# An antibody Fv against ribosomal protein bS6

The target was small ribosomal subunit protein bS6 from Candidatus Collierbacteria.

Target sequence: METQYELIALFPTKMNDIMAEKTLADLSKASKFKVVEVDKWGIKQLAYPIKKETKAYYLRLVIEGGDTKTLANSLKLDESLLRHLLVKSDAKVPAKKAVKVGKETK

Starting Fv, numbered sequentially along each chain: VH: DVKLVESGGGLVKLGGSLKLSCAASGFTLSDYDMSWVRQTPEKRLELVATIFDVLNKTYHPDTMKGRFTISRDNAKNTLYLQMSSLKSEDTALYYCARIGPLKPVYFDYWGQGTTLTVSS VL: DVVMTQTPLSLPVSLGDPASISCRSSQSLLDYYGNTQLHWYLQKPGQSPKLLIYKLSNRASGVPDKFSGSGSGTDFTLKISRVEAEDQGVYFCSQGLQFPLTFGGGTKLEIK

Modelled complex:
Amino acid sequence: METQYELIALFPTKMNDIMAEKTLADLSKASKFKVVEVDKWGIKQLAYPIKKETKAYYLRLVIEGGDTKTLANSLKLDESLLRHLLVKSDAKVPAKKAVKVGKETK
Amino acid sequence: DVKLVESGGGLVKLGGSLKLSCAASGFTLSDYDMSWVRQTPEKRLELVATIFDVLNKTYHPDTMKGRFTISRDNAKNTLYLQMSSLKSEDTALYYCARIGPLKPVYFDYWGQGTTLTVSS
Amino acid sequence: DVVMTQTPLSLPVSLGDPASISCRSSQSLLDYYGNTQLHWYLQKPGQSPKLLIYKLSNRASGVPDKFSGSGSGTDFTLKISRVEAEDQGVYFCSQGLQFPLTFGGGTKLEIK
Repeated sequence: METQYELIALFPTKMNDIMAEKTLADLSKASKFKVVEVDKWGIKQLAYPIKKETKAYYLRLVIEGGDTKTLANSLKLDESLLRHLLVKSDAKVPAKKAVKVGKETK
Repeated sequence: DVKLVESGGGLVKLGGSLKLSCAASGFTLSDYDMSWVRQTPEKRLELVATIFDVLNKTYHPDTMKGRFTISRDNAKNTLYLQMSSLKSEDTALYYCARIGPLKPVYFDYWGQGTTLTVSS
Repeated sequence: DVVMTQTPLSLPVSLGDPASISCRSSQSLLDYYGNTQLHWYLQKPGQSPKLLIYKLSNRASGVPDKFSGSGSGTDFTLKISRVEAEDQGVYFCSQGLQFPLTFGGGTKLEIK
């Protein structure tokens, strides 16, 4: 098992959900990550507006391997994302049983 | 040289089933998002299904859900479309098409197409 | 779904004359990157569609500069500065902003 990461990304609600998923997957693959799992957390209210948005579409990926520096740079430069969080996973879980984190991003 | 060759079309009765194939060469099929697009007798183009390279996730427009299933066999570099419960409006020329690797989303290569005729 | 409407449906043109094809979308095709997700395909007689213009105004590889795309928001135009016999076929606009990807109804260009 390669090192796993969780990538949580927030998209504008006007962005098509299929396109948001494709965007995040493509960015991850371009940084040499294998996408292990995609979780659609849905539209959630933000604690404070981000780029004039009061809600966001939350998308979570479990990814492994890859170049985290390249991905972090790509995420910073992507103008379609409102916010992102890339963290190393403590658990080597190949499965769909990963614990859901349903909290708003800061 | 990118090449897409569809096959498996033919004449099918209403309510019937048929599986289309698309053989890809000149690129690795699993590295790309792929679609089936059909051209009706009126020459209109309609998306039928898409399979994404990540996790082989699939998309079917609402009008196609439950009747059509896109899949692929990476070892054979071949894309498939399983069609069932066929209706007369499914009569069309079916293209295999590749979505370009960059944003924006467009079809950079198309096959020659294979014809499905649904008879009453 | 994003509805794409093309006019005219048929466009007879004299050899050497300019041609103009209109496409309208039911919503803005501007994405969050500042790109307009409007594409054009040409289907020559007996052939499959082939990419002509992507992202509003960018010519695909091998496409001559007599083809130009323009527009904004929901209104788009494909122009051909001087029509030749090899330009005959059906032109389709398409939107790449969201799934399902959708196409205009087509414009058949013919030399009269």

Every structure and binding outcome here came from prediction, not measurement.

## The heavy-chain CDR3 and CDR2 loops

Step 1 put isoleucine in place of heavy-chain Val105, which rested against target Met19 and Lys22. For this variant, predicted association was disfavored relative to the starting design, which remained the baseline. Isoleucine met the same residues, so its extra carbon apparently added bulk without finding a new partner.

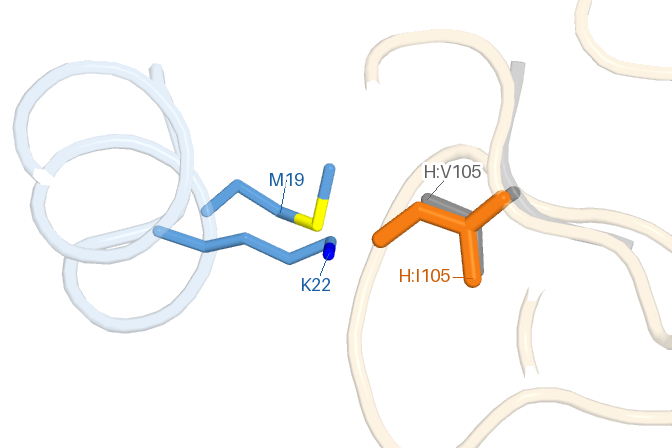
Isoleucine in place of heavy-chain Val105 near target Met19 and Lys22, with the old side chain gray, the new one orange and target residues blue. The close-ups each come from a single predicted structure, whose polar contacts are dashed; the text counts only contacts that most of the models share.

Step 2 put phenylalanine in place of heavy-chain Lys103, which only grazed target Thr23. Once this replacement was made, the modelled interaction was severely undermined. The ring lay against target Thr23 and Leu27, while light-chain Tyr32 lost contact with target Met15. Local packing may have come at a cost elsewhere, though that hardly explained so large a drop.

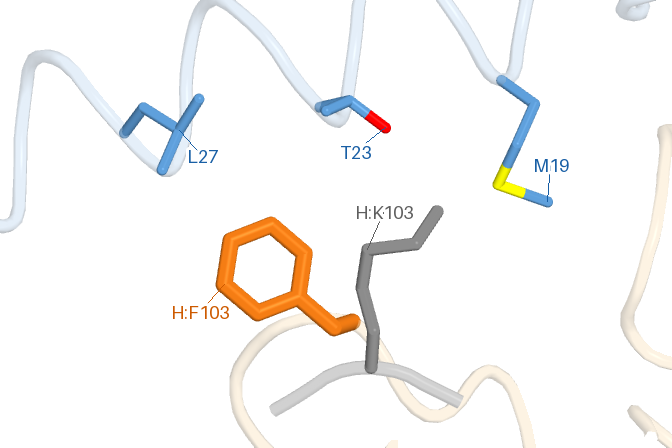
Phenylalanine in place of heavy-chain Lys103, with target Met19, Thr23 and Leu27.

Step 3 put aspartate in place of heavy-chain Leu55, which lay along the target strand from Val35 to Val38. The computed outcome was a large loss of binding. The variant could not be placed reliably on the target. Aspartate probably gave up hydrophobic packing while bringing a negative charge near target Glu37.

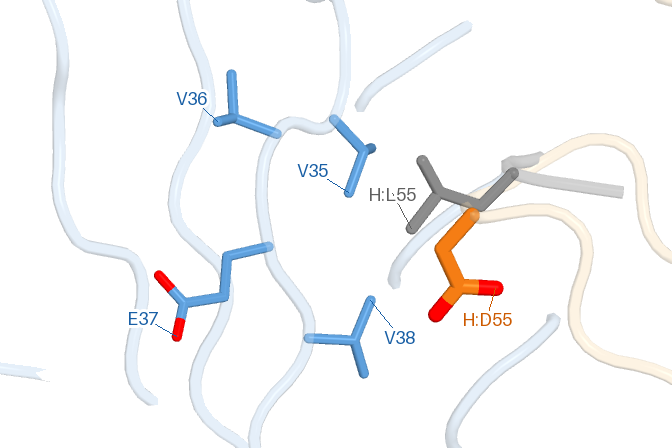
Aspartate in place of heavy-chain Leu55, with target Val35 through Val38.

Step 4 put glutamine in place of heavy-chain Lys103, at the edge of target Thr23. This variant was predicted to bind less strongly than the baseline. Glutamine formed a hydrogen bond to Thr23, so the contacts did not account for the decline.

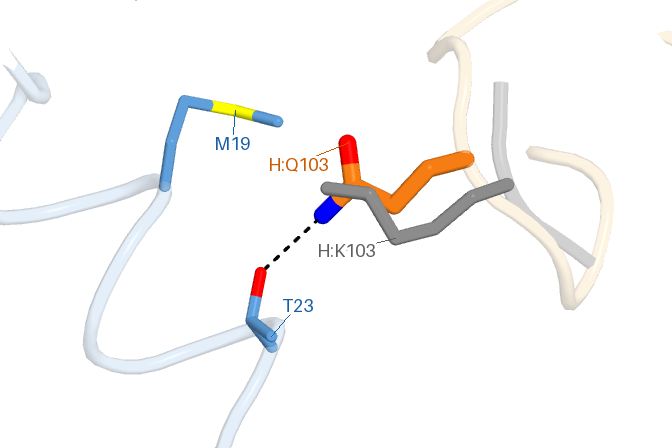
Glutamine in place of heavy-chain Lys103, with target Met19 and Thr23.

## Loops of both chains around the target helix

Step 5 put glutamine in place of heavy-chain Lys57, phenylalanine in place of heavy-chain Lys103 and arginine in place of light-chain Tyr33. Lys57 had formed a salt bridge with target Glu21 but sat near the like charge of target Lys40. Lys103 had skimmed target Thr23, and Tyr33 had packed and hydrogen-bonded against target Asp78 and Ser80. Modelled in complex with the target, the variant was seemingly a stronger binder, and it became the baseline.

Gln57 now touched target Val38, and Arg33 formed a salt bridge with target Asp78. Phe103 leaned on target Asp26 and Leu27, with a backbone hydrogen bond to Asp26, and heavy-chain Asp53 no longer sat close to that acid. Better charge matching was a plausible reason, but no single replacement could be credited. Phe103 had fared badly alone, so its effect appeared to depend on its company.

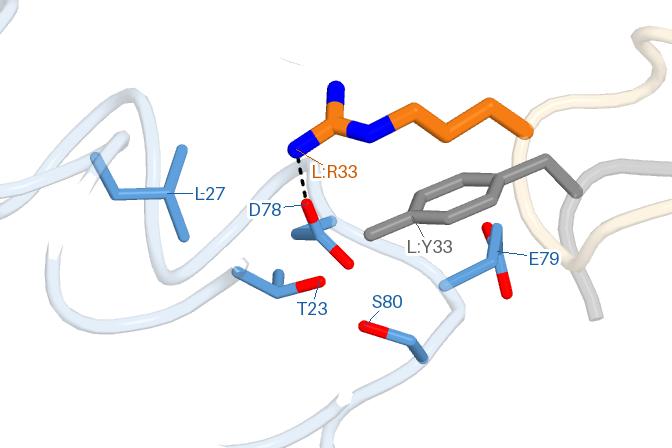
Arginine in place of light-chain Tyr33, with target residues including Asp78, Glu79 and Ser80.

Step 6 put isoleucine in place of light-chain Gln98, which rested on target Asn16. Predicted binding strength was lower than for the baseline. Isoleucine still reached Asn16, but a branched hydrocarbon likely suited that polar neighbor less well than an amide did.

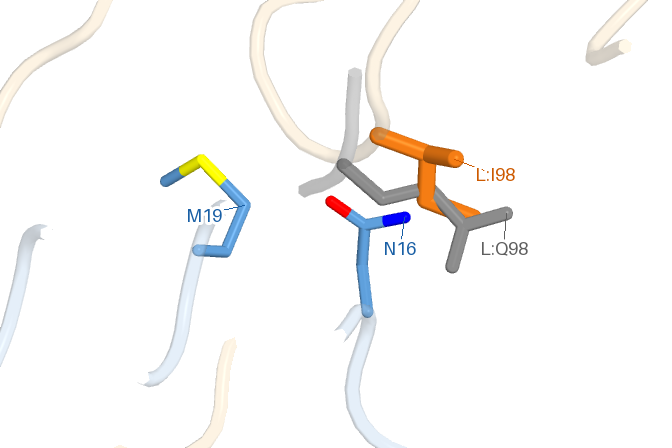
Isoleucine in place of light-chain Gln98, with target Asn16 and Met19.

Step 7 put alanine in place of heavy-chain Gly100, which had no consistent target contact. Predicted association was on par with the baseline, and glycine was kept. Alanine found no steady partner either, suggesting that the methyl group was tolerated but idle.

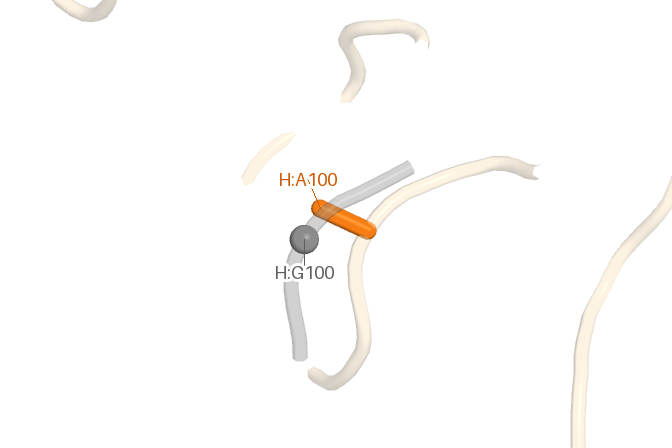
Alanine in place of heavy-chain Gly100, with no target residue near enough to draw.

Step 8 put tyrosine in place of heavy-chain Leu102, isoleucine in place of light-chain Tyr32 and lysine in place of light-chain Arg33. Leu102 had touched target Asp26 and Ala30; Tyr32 had covered target Pro12, Lys14, Met15, Glu79 and Ser80; Arg33 had paired with target Asp78. Once these replacements were made, the computed interaction was undermined.

Tyr102 kept only Asp26, Ile32 kept only Pro12 and Ser80, and Lys33 touched Ser80 without the salt bridge. Heavy-chain Gln57 also left target Val38. The sparser interface probably mattered, though the blame could not be divided.

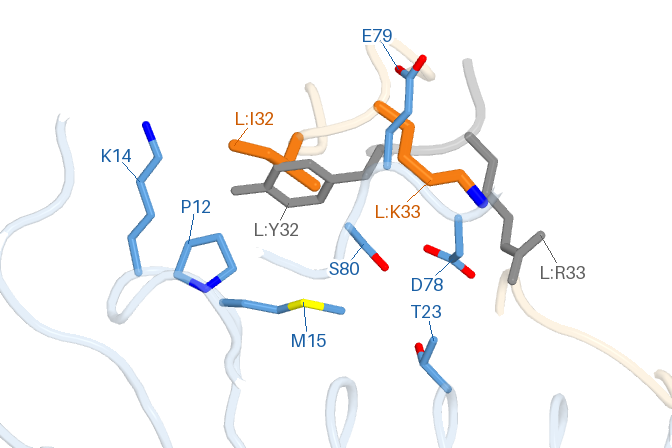
Isoleucine and lysine in place of light-chain Tyr32 and Arg33, with target residues including Pro12, Met15, Asp78 and Ser80.

Step 9 put alanine in place of heavy-chain Leu55, threonine in place of light-chain Arg33 and proline in place of light-chain Gly96. These had respectively packed along target Val36 to Val38, paired with target Asp78 and brushed target Met19. The predicted outcome was a large loss of binding. No dependable bound arrangement emerged. Reduced strand packing, a missing salt bridge or proline's backbone restriction could each have contributed.

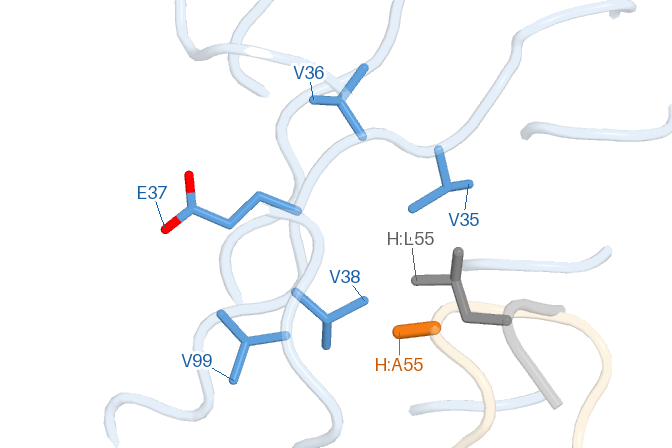
Alanine in place of heavy-chain Leu55, with target Val35 through Val38 and Val99.

Step 10 put lysine in place of heavy-chain Phe52, which sat against target Ile18. In the model, this variant seemed to bind far less strongly than the baseline. Its position on the target was uncertain. Lysine presumably covered Ile18 poorly and may have been repelled by nearby target Lys22.

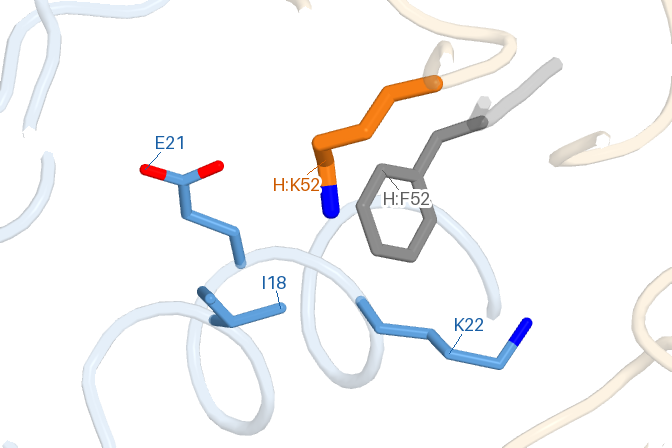
Lysine in place of heavy-chain Phe52, with target Ile18, Glu21 and Lys22.

## The light-chain CDR3 and neighboring loops

Step 11 put glycine in place of heavy-chain Asp33, asparagine in place of light-chain Gln98 and threonine in place of light-chain Phe99. Asp33 had formed a salt bridge with target Lys22, close to target Asp26. Gln98 had touched target Asn16, while Phe99 had made a backbone hydrogen bond to Asn16 and covered target Ile18 and Met19. Modelled with the target, the variant was seemingly a much weaker binder. Its contacts could not be assigned reliably, but removing both a charge partner and an aromatic cover was a likely cause.

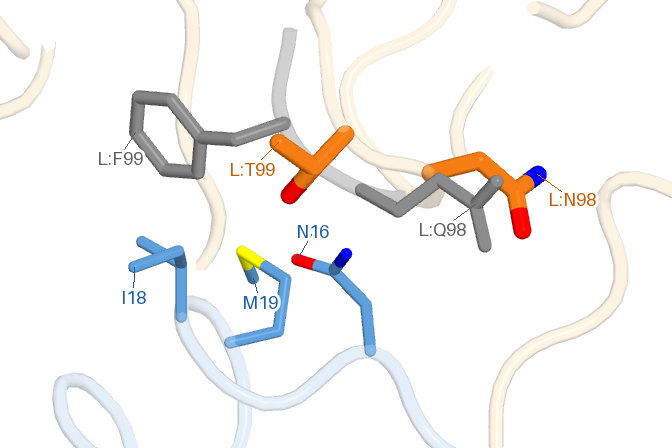
Asparagine and threonine in place of light-chain Gln98 and Phe99, overlaid on the earlier design's pose, with target Asn16, Ile18 and Met19.

Step 12 changed the light chain, with arginine in place of both Tyr32 and Leu97, and tyrosine in place of Phe99. Tyr32 had spanned the target loops around Met15 and Ser80, Leu97 had grazed target Met19, and Phe99 had met target Asn16, Ile18 and Met19. Predicted binding strength was far lower than for the baseline.

Arg32 lost target Lys14 and Met15, whereas Arg97 and Tyr99 kept the earlier contacts. Heavy-chain Asp33 no longer lay near target Asp26. Lost ring packing and positive charge near Lys14 may have hurt, but no replacement was tested alone.

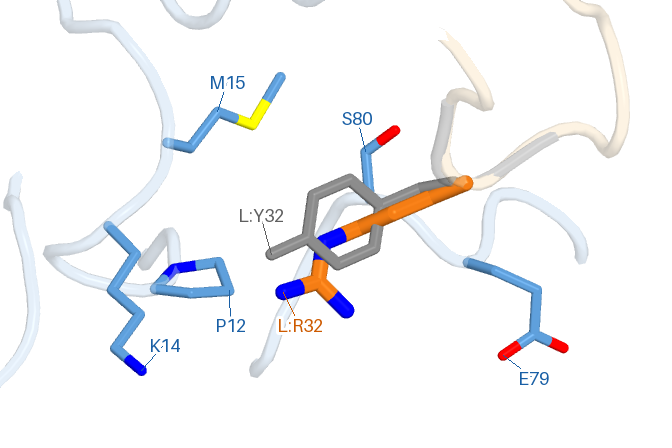
Arginine in place of light-chain Tyr32, with target Pro12, Lys14, Met15, Glu79 and Ser80.

Step 13 put lysine in place of light-chain Gly96, which had marginal contact with target Met19. Computed association was disfavored relative to the baseline. The contact stayed marginal, leaving the result unexplained.

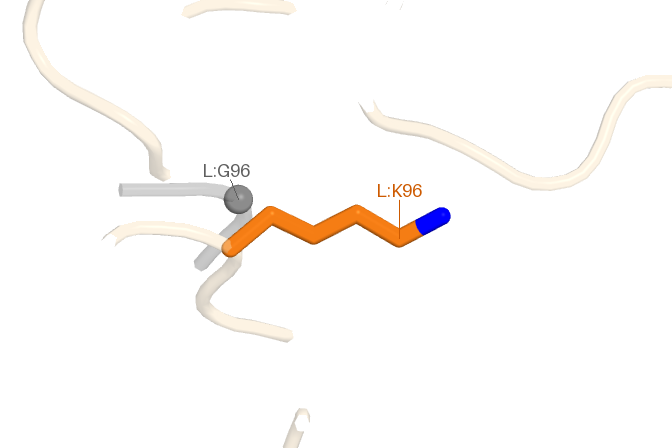
Lysine in place of light-chain Gly96, with no target residue near enough to draw.

## The heavy chain along target Lys22 to Ala30

Step 14 put tyrosine in place of heavy-chain Asp53, which lay against target Lys29 in a salt bridge. Once this replacement was made, the predicted interaction was strengthened, giving a new baseline.

Tyr53 packed against target Ala25 and Lys29, and hydrogen-bonded to target Asp26 and to the backbone of Ala25 and Asp26. A neutral ring with a hydroxyl probably suited this mixed surface better than an acid. That apparently outweighed losing the salt bridge, the heavy-chain Gln57 contact with target Val38 and the light-chain Phe99 hydrogen bond to target Asn16.

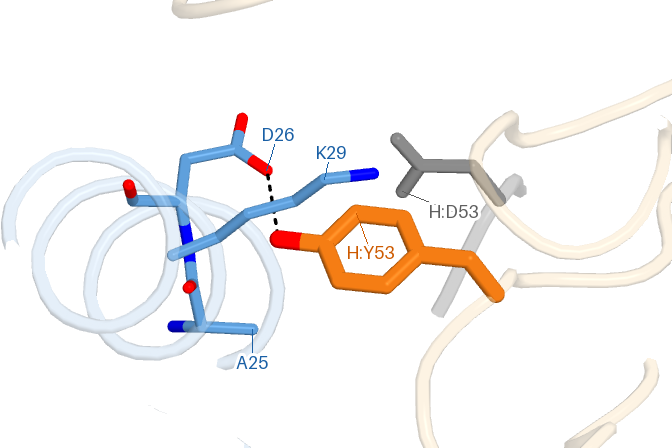
Tyrosine in place of heavy-chain Asp53, with target Ala25, Asp26 and Lys29.

Step 15 put glutamate in place of heavy-chain Pro104, which made no lasting target contact. The computed outcome was a gain in binding, and the replacement was carried forward.

Glu104 only just reached target Lys22. Heavy-chain Phe103 gained target Ala30 and light-chain Phe99 recovered its hydrogen bond to target Asn16, while heavy-chain Val105 lost Lys22. Removing proline may have let the loop settle, perhaps helped by attraction to that lysine.

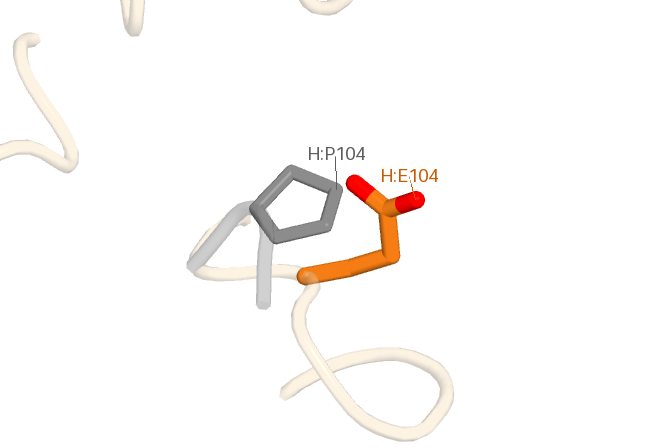
Glutamate in place of heavy-chain Pro104, with no target residue near enough to draw.

Step 16 put phenylalanine in place of heavy-chain Leu102, which touched target Asp26, Lys29 and Ala30. This variant was predicted to bind less strongly than the baseline. Phe102 lost Asp26, and neighboring heavy-chain Phe103 lost Ala30, suggesting that the larger ring fitted the helix less well.

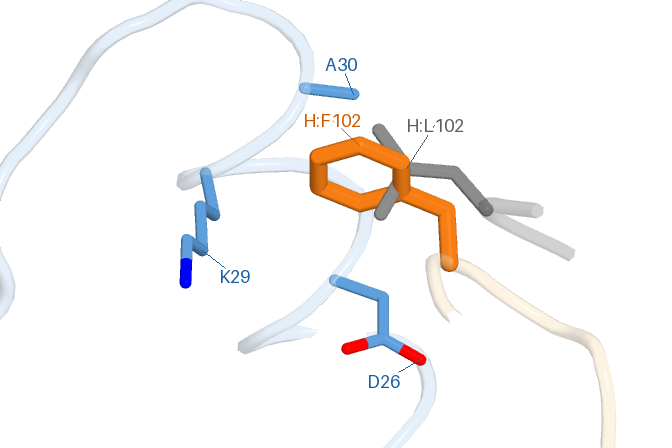
Phenylalanine in place of heavy-chain Leu102, with target Asp26, Lys29 and Ala30.

## The whole interface

The best design came from step 15 and carried heavy-chain Tyr53, Gln57, Phe103 and Glu104 with light-chain Arg33. It was predicted to bind far better than the start, through a confidently modelled interface.

Final sequence: VH: DVKLVESGGGLVKLGGSLKLSCAASGFTLSDYDMSWVRQTPEKRLELVATIFYVLNQTYHPDTMKGRFTISRDNAKNTLYLQMSSLKSEDTALYYCARIGPLFEVYFDYWGQGTTLTVSS VL: DVVMTQTPLSLPVSLGDPASISCRSSQSLLDYRGNTQLHWYLQKPGQSPKLLIYKLSNRASGVPDKFSGSGSGTDFTLKISRVEAEDQGVYFCSQGLQFPLTFGGGTKLEIK

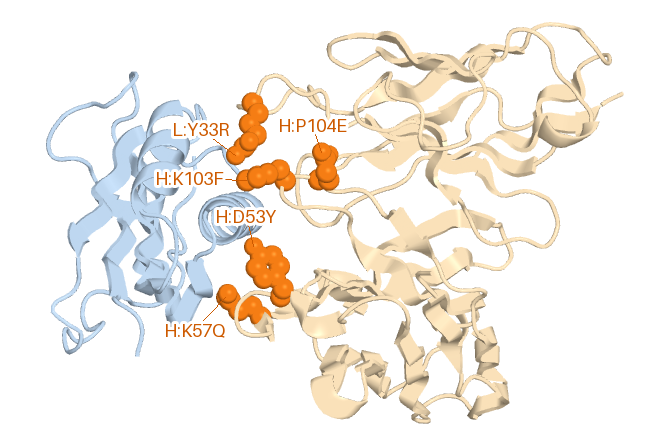
The final complex, with the target pale blue, the binder pale orange and side chains that differ from the start as orange spheres.

The predictions favored hydrophobic cover for target Ile18 and Met19, supplied by heavy-chain Phe52, Tyr59 and Val105 and light-chain Phe99, and for the target strand, supplied by heavy-chain Val54 and Leu55. Along target Ala25 to Ala30, they favored a hydrogen-bonding ring at heavy-chain position 53 and leucine over phenylalanine at 102. In the same chain, glutamate was preferred to proline at 104, while Phe103 succeeded only in combination.

The favored design also paired heavy-chain Asp33 with target Lys22 and light-chain Arg33 with target Asp78. It offered amides to polar partners, heavy-chain Gln57 to target Lys40 and light-chain Gln98 to target Asn16, and kept the light-chain Tyr32 ring across the target loops. The predictions argued against putting charge at heavy-chain 52 or 55, enlarging heavy-chain 102 or 105, making light-chain 98 hydrophobic, or placing lysine at light-chain 96.